Editing a nanobody against a plant glutaredoxin domain

Target, a glutaredoxin domain-containing protein from Mesangiospermae: MDKVIMKLASERAVVVFVRSNCGMCHAVTSLLQGELGVNAAVHELDKDPRGRDMERELSRRLGGAAVPAVFVGGSLVGGTNRVMSLHLAGDLVPMLKNAGALWL

Starting nanobody: QWQLVESGGGLVQAGGSLRLSCTASGRSFLPYVMGWYRQTAGNEREWVAFISESGRTLYADSVKGRFTISRDNAKNTVYLQMNSLKPEDTAVYYCARFEILRDSPTSKEYWGQGTPVTVSS

Folding the sequences together gives this model.
């Protein structure tokens, strides 16, 4: 299962794993896509037959809730709280630029 | 030991205001992002507002312009001023503290007990 997640997470500069009915997921995708203008790929676990196994693995790696799970440049950055905290600290935008997800 | 205690919830008429407080006790050597979440019965917790140690803020779209998060670092206290309240703001409000781990995608989350807010029409 870990290999499946890493393959999907490596296909774009930013990949977000979500559930389709998830307010915390919307907060993160709204920041990335709406505020920052990142073309993030969104993978909906509740619409993937492997989704339950993926949720278990993501929950293990995040140490908590499985979604949202944000990958930048193929590396797991974190869930809602870590991503928002990194942005507030001014660290998220440089990370996105280094992965080629932002130019400006 | 680290504890978060919320206060200030209650019953209020639509259009009214409430001010929530959250006081942290215990020792900390790390800067923290503080936040407010809310939860209605049968739903997952919803993010409301975050504030960094330096005072930078983020708000959920549903509360922008109506809610203000602030902090008093000397008192280890975070506030949520809620104005122009609507019935859909009815929820249990939770204060939260986040520790960002240096070399890990995880964060340690510490939650208060919650303070209920009811907004009547």

The site centred on the target helix running from N81 to A89, which offered polar N81, R82 and S85 alongside hydrophobic M84 and L88. The nanobody's CDR2 covered the hydrophobic pair, while CDR3 met the polar residues and reached target L76, on a strand, and L62, on another helix. Residues are numbered sequentially along each chain, not by an antibody scheme. All structures and binding changes came from computation, with nothing measured at the bench.

1. T57W and L58I, made in CDR2 of the starting design, left predicted binding essentially unchanged. Despite its bulk, tryptophan only grazed target L88, as threonine had. Isoleucine kept the leucine's packing against target L88 but gave up M84 and H87. Neither edit was kept.

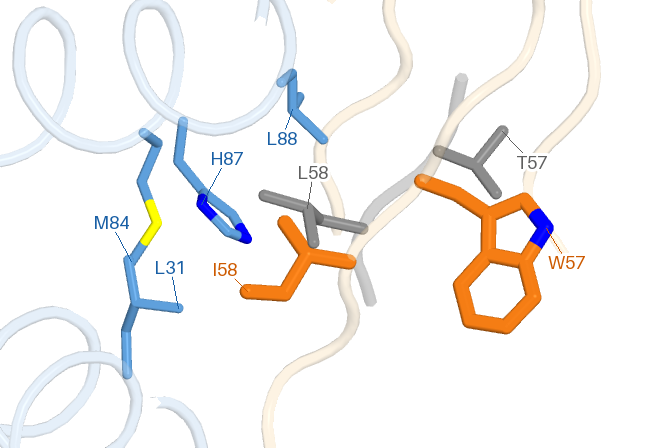
T57W and L58I near target M84, H87 and L88, with old side chains gray, new ones orange and target residues blue. Dashes in these pictures mark polar contacts in a single prediction; a bond that most other predictions lack is treated as absent in the text.

2. F98S, in CDR3, was predicted to be harmful. The phenylalanine had rested against target N81, and with serine the nanobody could not be placed with confidence. A small polar group probably filled too little of this space.

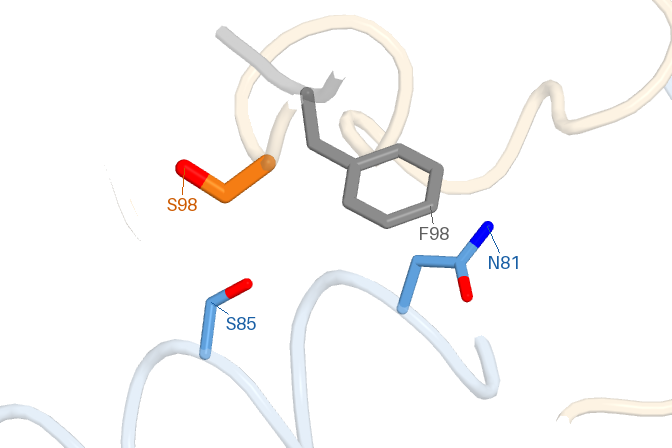
F98S beside target N81 and S85.

3. With R102Y and S107D in CDR3, computed binding went down. Both original residues had brushed target R82, and the serine also N81. Aspartate might have paired with the arginine, but no reliable complex emerged, leaving the loss unexplained.

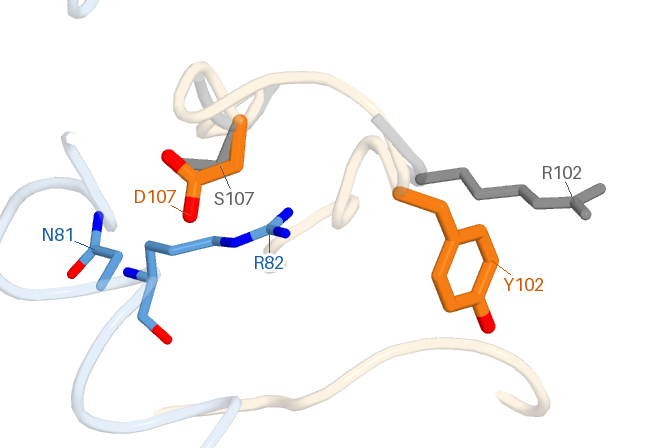
R102Y and S107D with target N81 and R82.

4. F98D and P105A, both in CDR3, were predicted to be deleterious. They replaced side chains that had packed against target N81 and L76, respectively, and the new binding geometry was uncertain. Burying a charge or losing proline's rigidity could each have been costly.

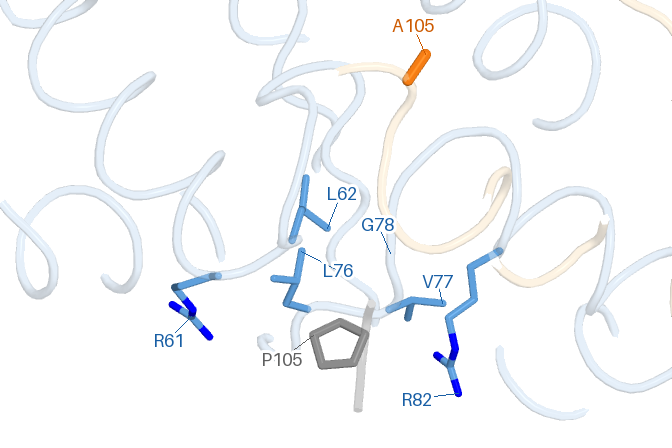
P105A, laid onto the earlier design's pose, near target L62, L76 and R82.

5. F98I greatly improved predicted binding, and this design became the running best. Isoleucine lay against target N81 just as phenylalanine had, so the contacts alone did not explain the gain. A compact, β-branched hydrophobic side chain may simply have fitted better than the ring.

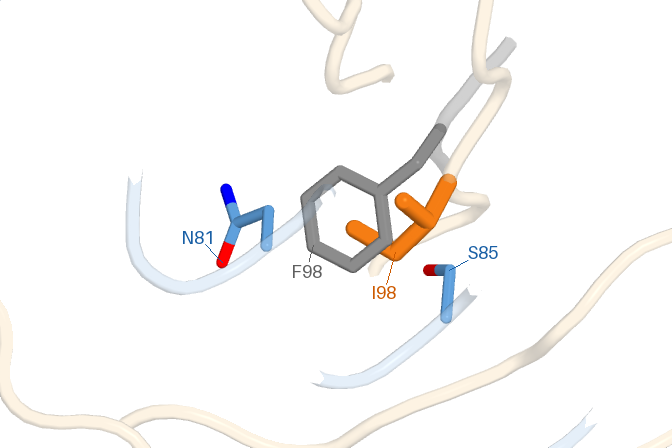
F98I beside target N81 and S85.

6. E109M, in CDR3, reduced predicted binding relative to the new running best. Methionine still packed against target N81 but lost glutamate's hydrogen bond to it, and binder I100 came away from target L86. Either loss may have mattered in this background.

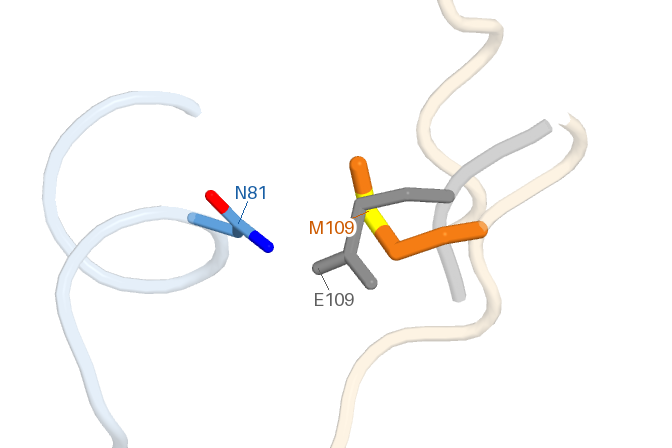
E109M next to target N81.

7. Computed binding fell with the CDR3 pair I98L and S107V. Valine packed against target N81 and R82, which serine had only skimmed, but leucine scarcely reached N81. Binder I100 and E109 also lost packing against target R82 and N81, respectively. Side-chain shape at position 98 may have been responsible, although the edits were not separated.

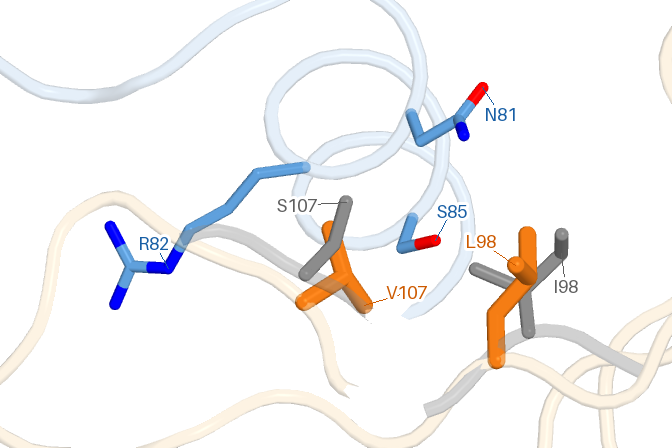
I98L and S107V with target N81, R82 and S85.

8. I100T, in CDR3, was predicted to be neutral and was not carried forward. Isoleucine had contacted target R82, S85 and L86, whereas the smaller, more polar threonine retained only R82. The other two contacts appeared dispensable here.

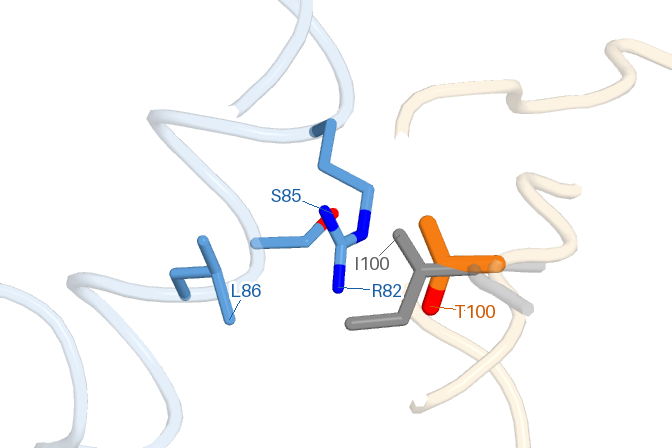
I100T near target R82, S85 and L86.

9. F29S in CDR1 and T106Q in CDR3 together improved predicted binding, and both entered the running best. Position 29 had no stable target contact before or after. The longer glutamine kept threonine's packing against target L62, added G63 and hydrogen-bonded to the backbone of R61. That reach plausibly outweighed some packing lost by binder F50, L58 and I100, though an indirect contribution from F29S could not be excluded.

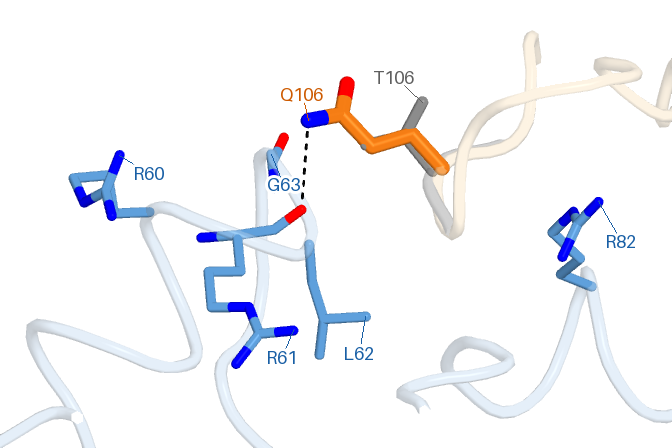
T106Q beside target R61, L62 and G63.

10. R56K and L58D, in CDR2, were predicted to be harmful. Arginine had hydrogen-bonded to the backbone of target H87 and L88; lysine, with the same charge but no guanidinium group, merely brushed L88. Aspartate gave up leucine's hydrophobic contacts with target M84 and L88 and brought a negative charge near target E35, where repulsion was likely.

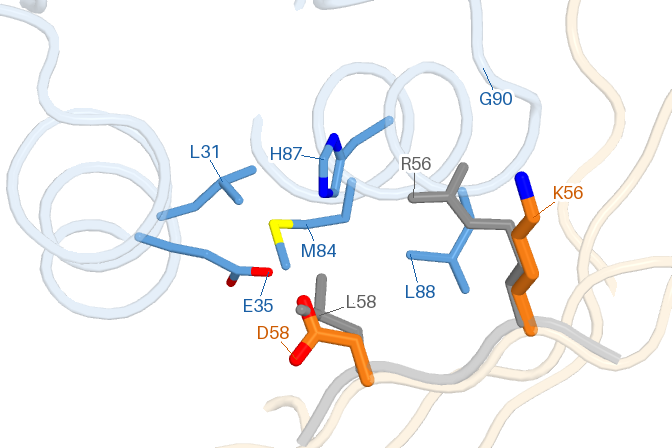
R56K and L58D with target E35, M84, H87 and L88.

11. When S107V and E109M were combined, computed binding went up, giving a new running best. Valine again packed against target N81 and R82, while methionine hardly touched N81 and lacked glutamate's hydrogen bond. Framework salt bridges from binder E44 to target R19 and binder K64 to target E35 also disappeared. Since E109M alone had been unfavorable, valine's packing may have compensated, but the background now also included F29S and T106Q.

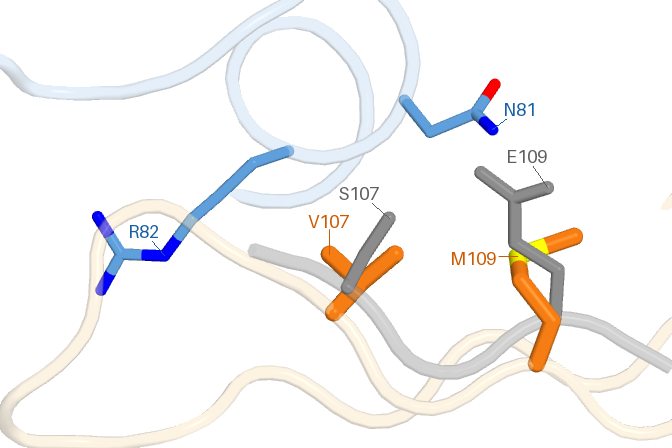
S107V and E109M beside target N81 and R82.

12. S52V in CDR2 with P105I in CDR3 sharply reduced predicted binding. Position 52 stayed against target L88, and isoleucine added target L62 and V77 to proline's contact with L76. However, binder Q106 lost its hydrogen bond to target R61. Proline may have maintained a loop shape worth more than the extra packing.

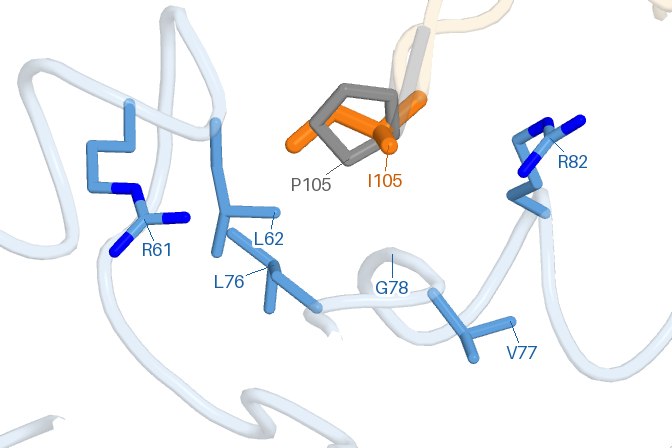
P105I near target L62, L76 and V77.

13. F50V in CDR2 and L101D in CDR3 were predicted to be deleterious. Valine still met target L88 but, unlike the larger ring, missed M84, and binder I100 lost target L86. Position 101 kept its hydrogen bond to target R82, made through the binder's backbone, but the new charge gained no salt bridge.

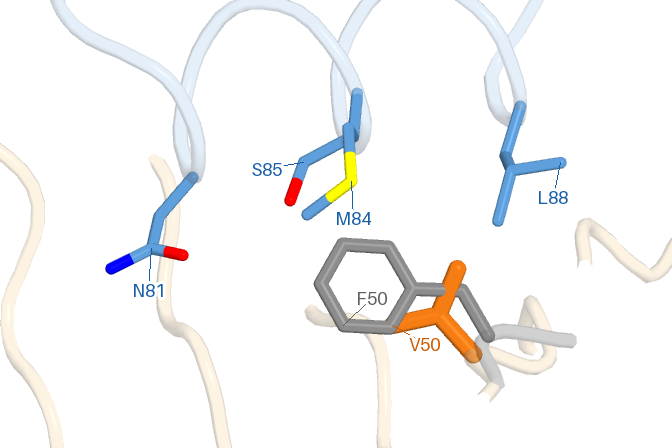
F50V near target M84 and L88.

14. Q106T and M109E, which restored two starting residues, lowered computed binding. Glutamate regained its hydrogen bond to target N81, while threonine kept target L62 but lost G63 and the bond to R61. This was consistent with a useful role for glutamine, without isolating it.

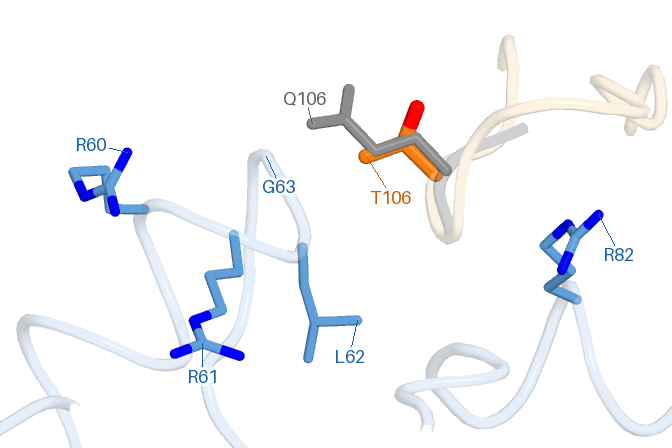
Q106T beside target R61, L62 and G63.

15. Predicted binding was reduced by F50Y and R56Y in CDR2. Binder Y50 preserved the packing against target M84 and L88 and added a hydrogen bond to N81. Binder Y56 only grazed target L88 and lost arginine's bonds to the target backbone, making it the likelier cause.

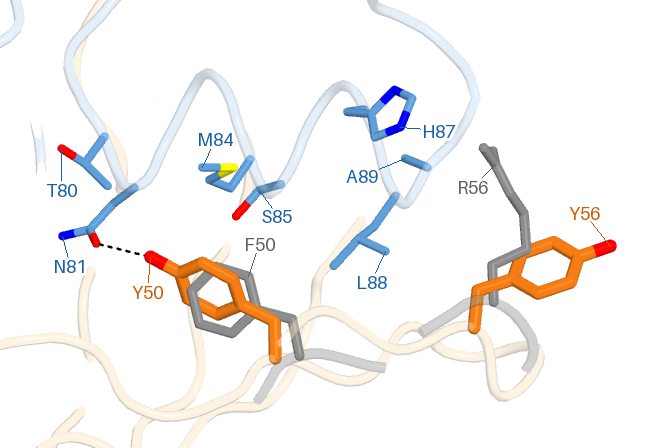
F50Y and R56Y with target N81, M84, H87 and L88.

16. V33H, in CDR1, was predicted to be harmful. Histidine retained valine's contacts with target S85 and L88 and added A89, so lost packing was no explanation. The larger, more polar ring may have been awkward to bury against the helix.

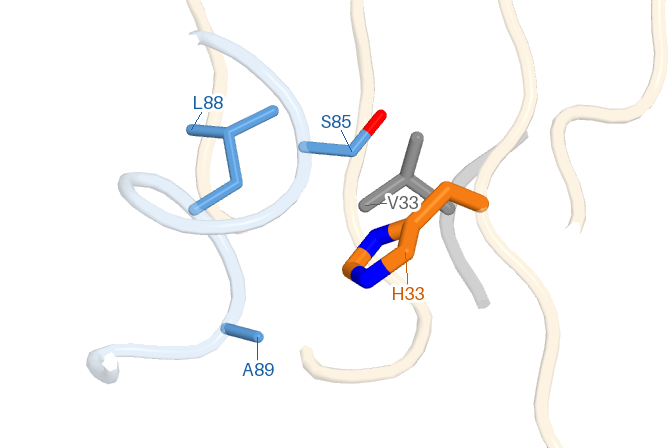
V33H beside target S85, L88 and A89.

17. With R56Q in CDR2 and P105H in CDR3, computed binding dropped steeply. Glutamine lost arginine's hydrogen bonds to target H87 and L88. Histidine stayed against target L76 and added a hydrogen bond to its backbone, which apparently could not offset the loss of the arginine, the proline or both.

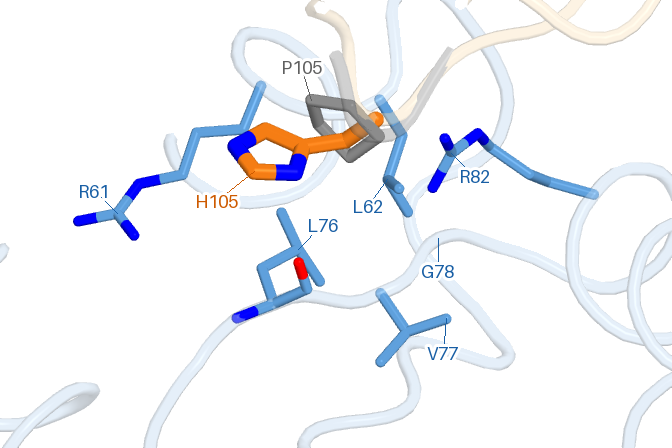
P105H near target L62, L76 and V77.

Design 11 was the best overall, carrying F29S, F98I, T106Q, S107V and E109M. Its predicted binding was greatly improved over the start, and its interface was modelled with moderate confidence.

Final nanobody: QWQLVESGGGLVQAGGSLRLSCTASGRSSLPYVMGWYRQTAGNEREWVAFISESGRTLYADSVKGRFTISRDNAKNTVYLQMNSLKPEDTAVYYCARIEILRDSPQVKMYWGQGTPVTVSS

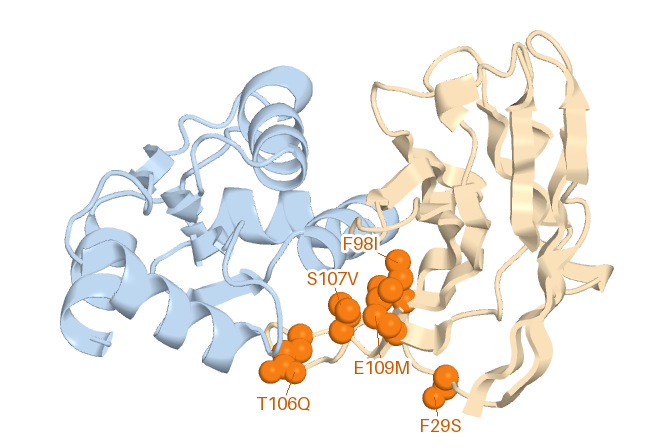
The final complex, with the target pale blue, the binder pale orange and side chains that differ from the start as orange spheres.

The predictions favored compact hydrophobic side chains around target N81 and R82: isoleucine at binder position 98, the only gain traced to a single edit, and valine at 107 when accompanied by methionine at 109. They also favored designs that covered target M84 and L88 with hydrophobic binder residues V33, F50 and L58, and reached the target backbone with long hydrogen-bond donors, R56 and Q106. In the best design, binder Y37 hydrogen-bonded to target N81, the backbone of binder L101 and S104 held target R82, and binder P105 lay against target L76.

On the binder, the predictions argued against small polar residues at 98 and histidine at 33. On the weaker evidence of paired edits, they also disfavored an acid at 58 and replacement of R56 or P105. Added contacts alone were a poor guide to predicted binding, and side-chain fit and loop shape appeared to matter more.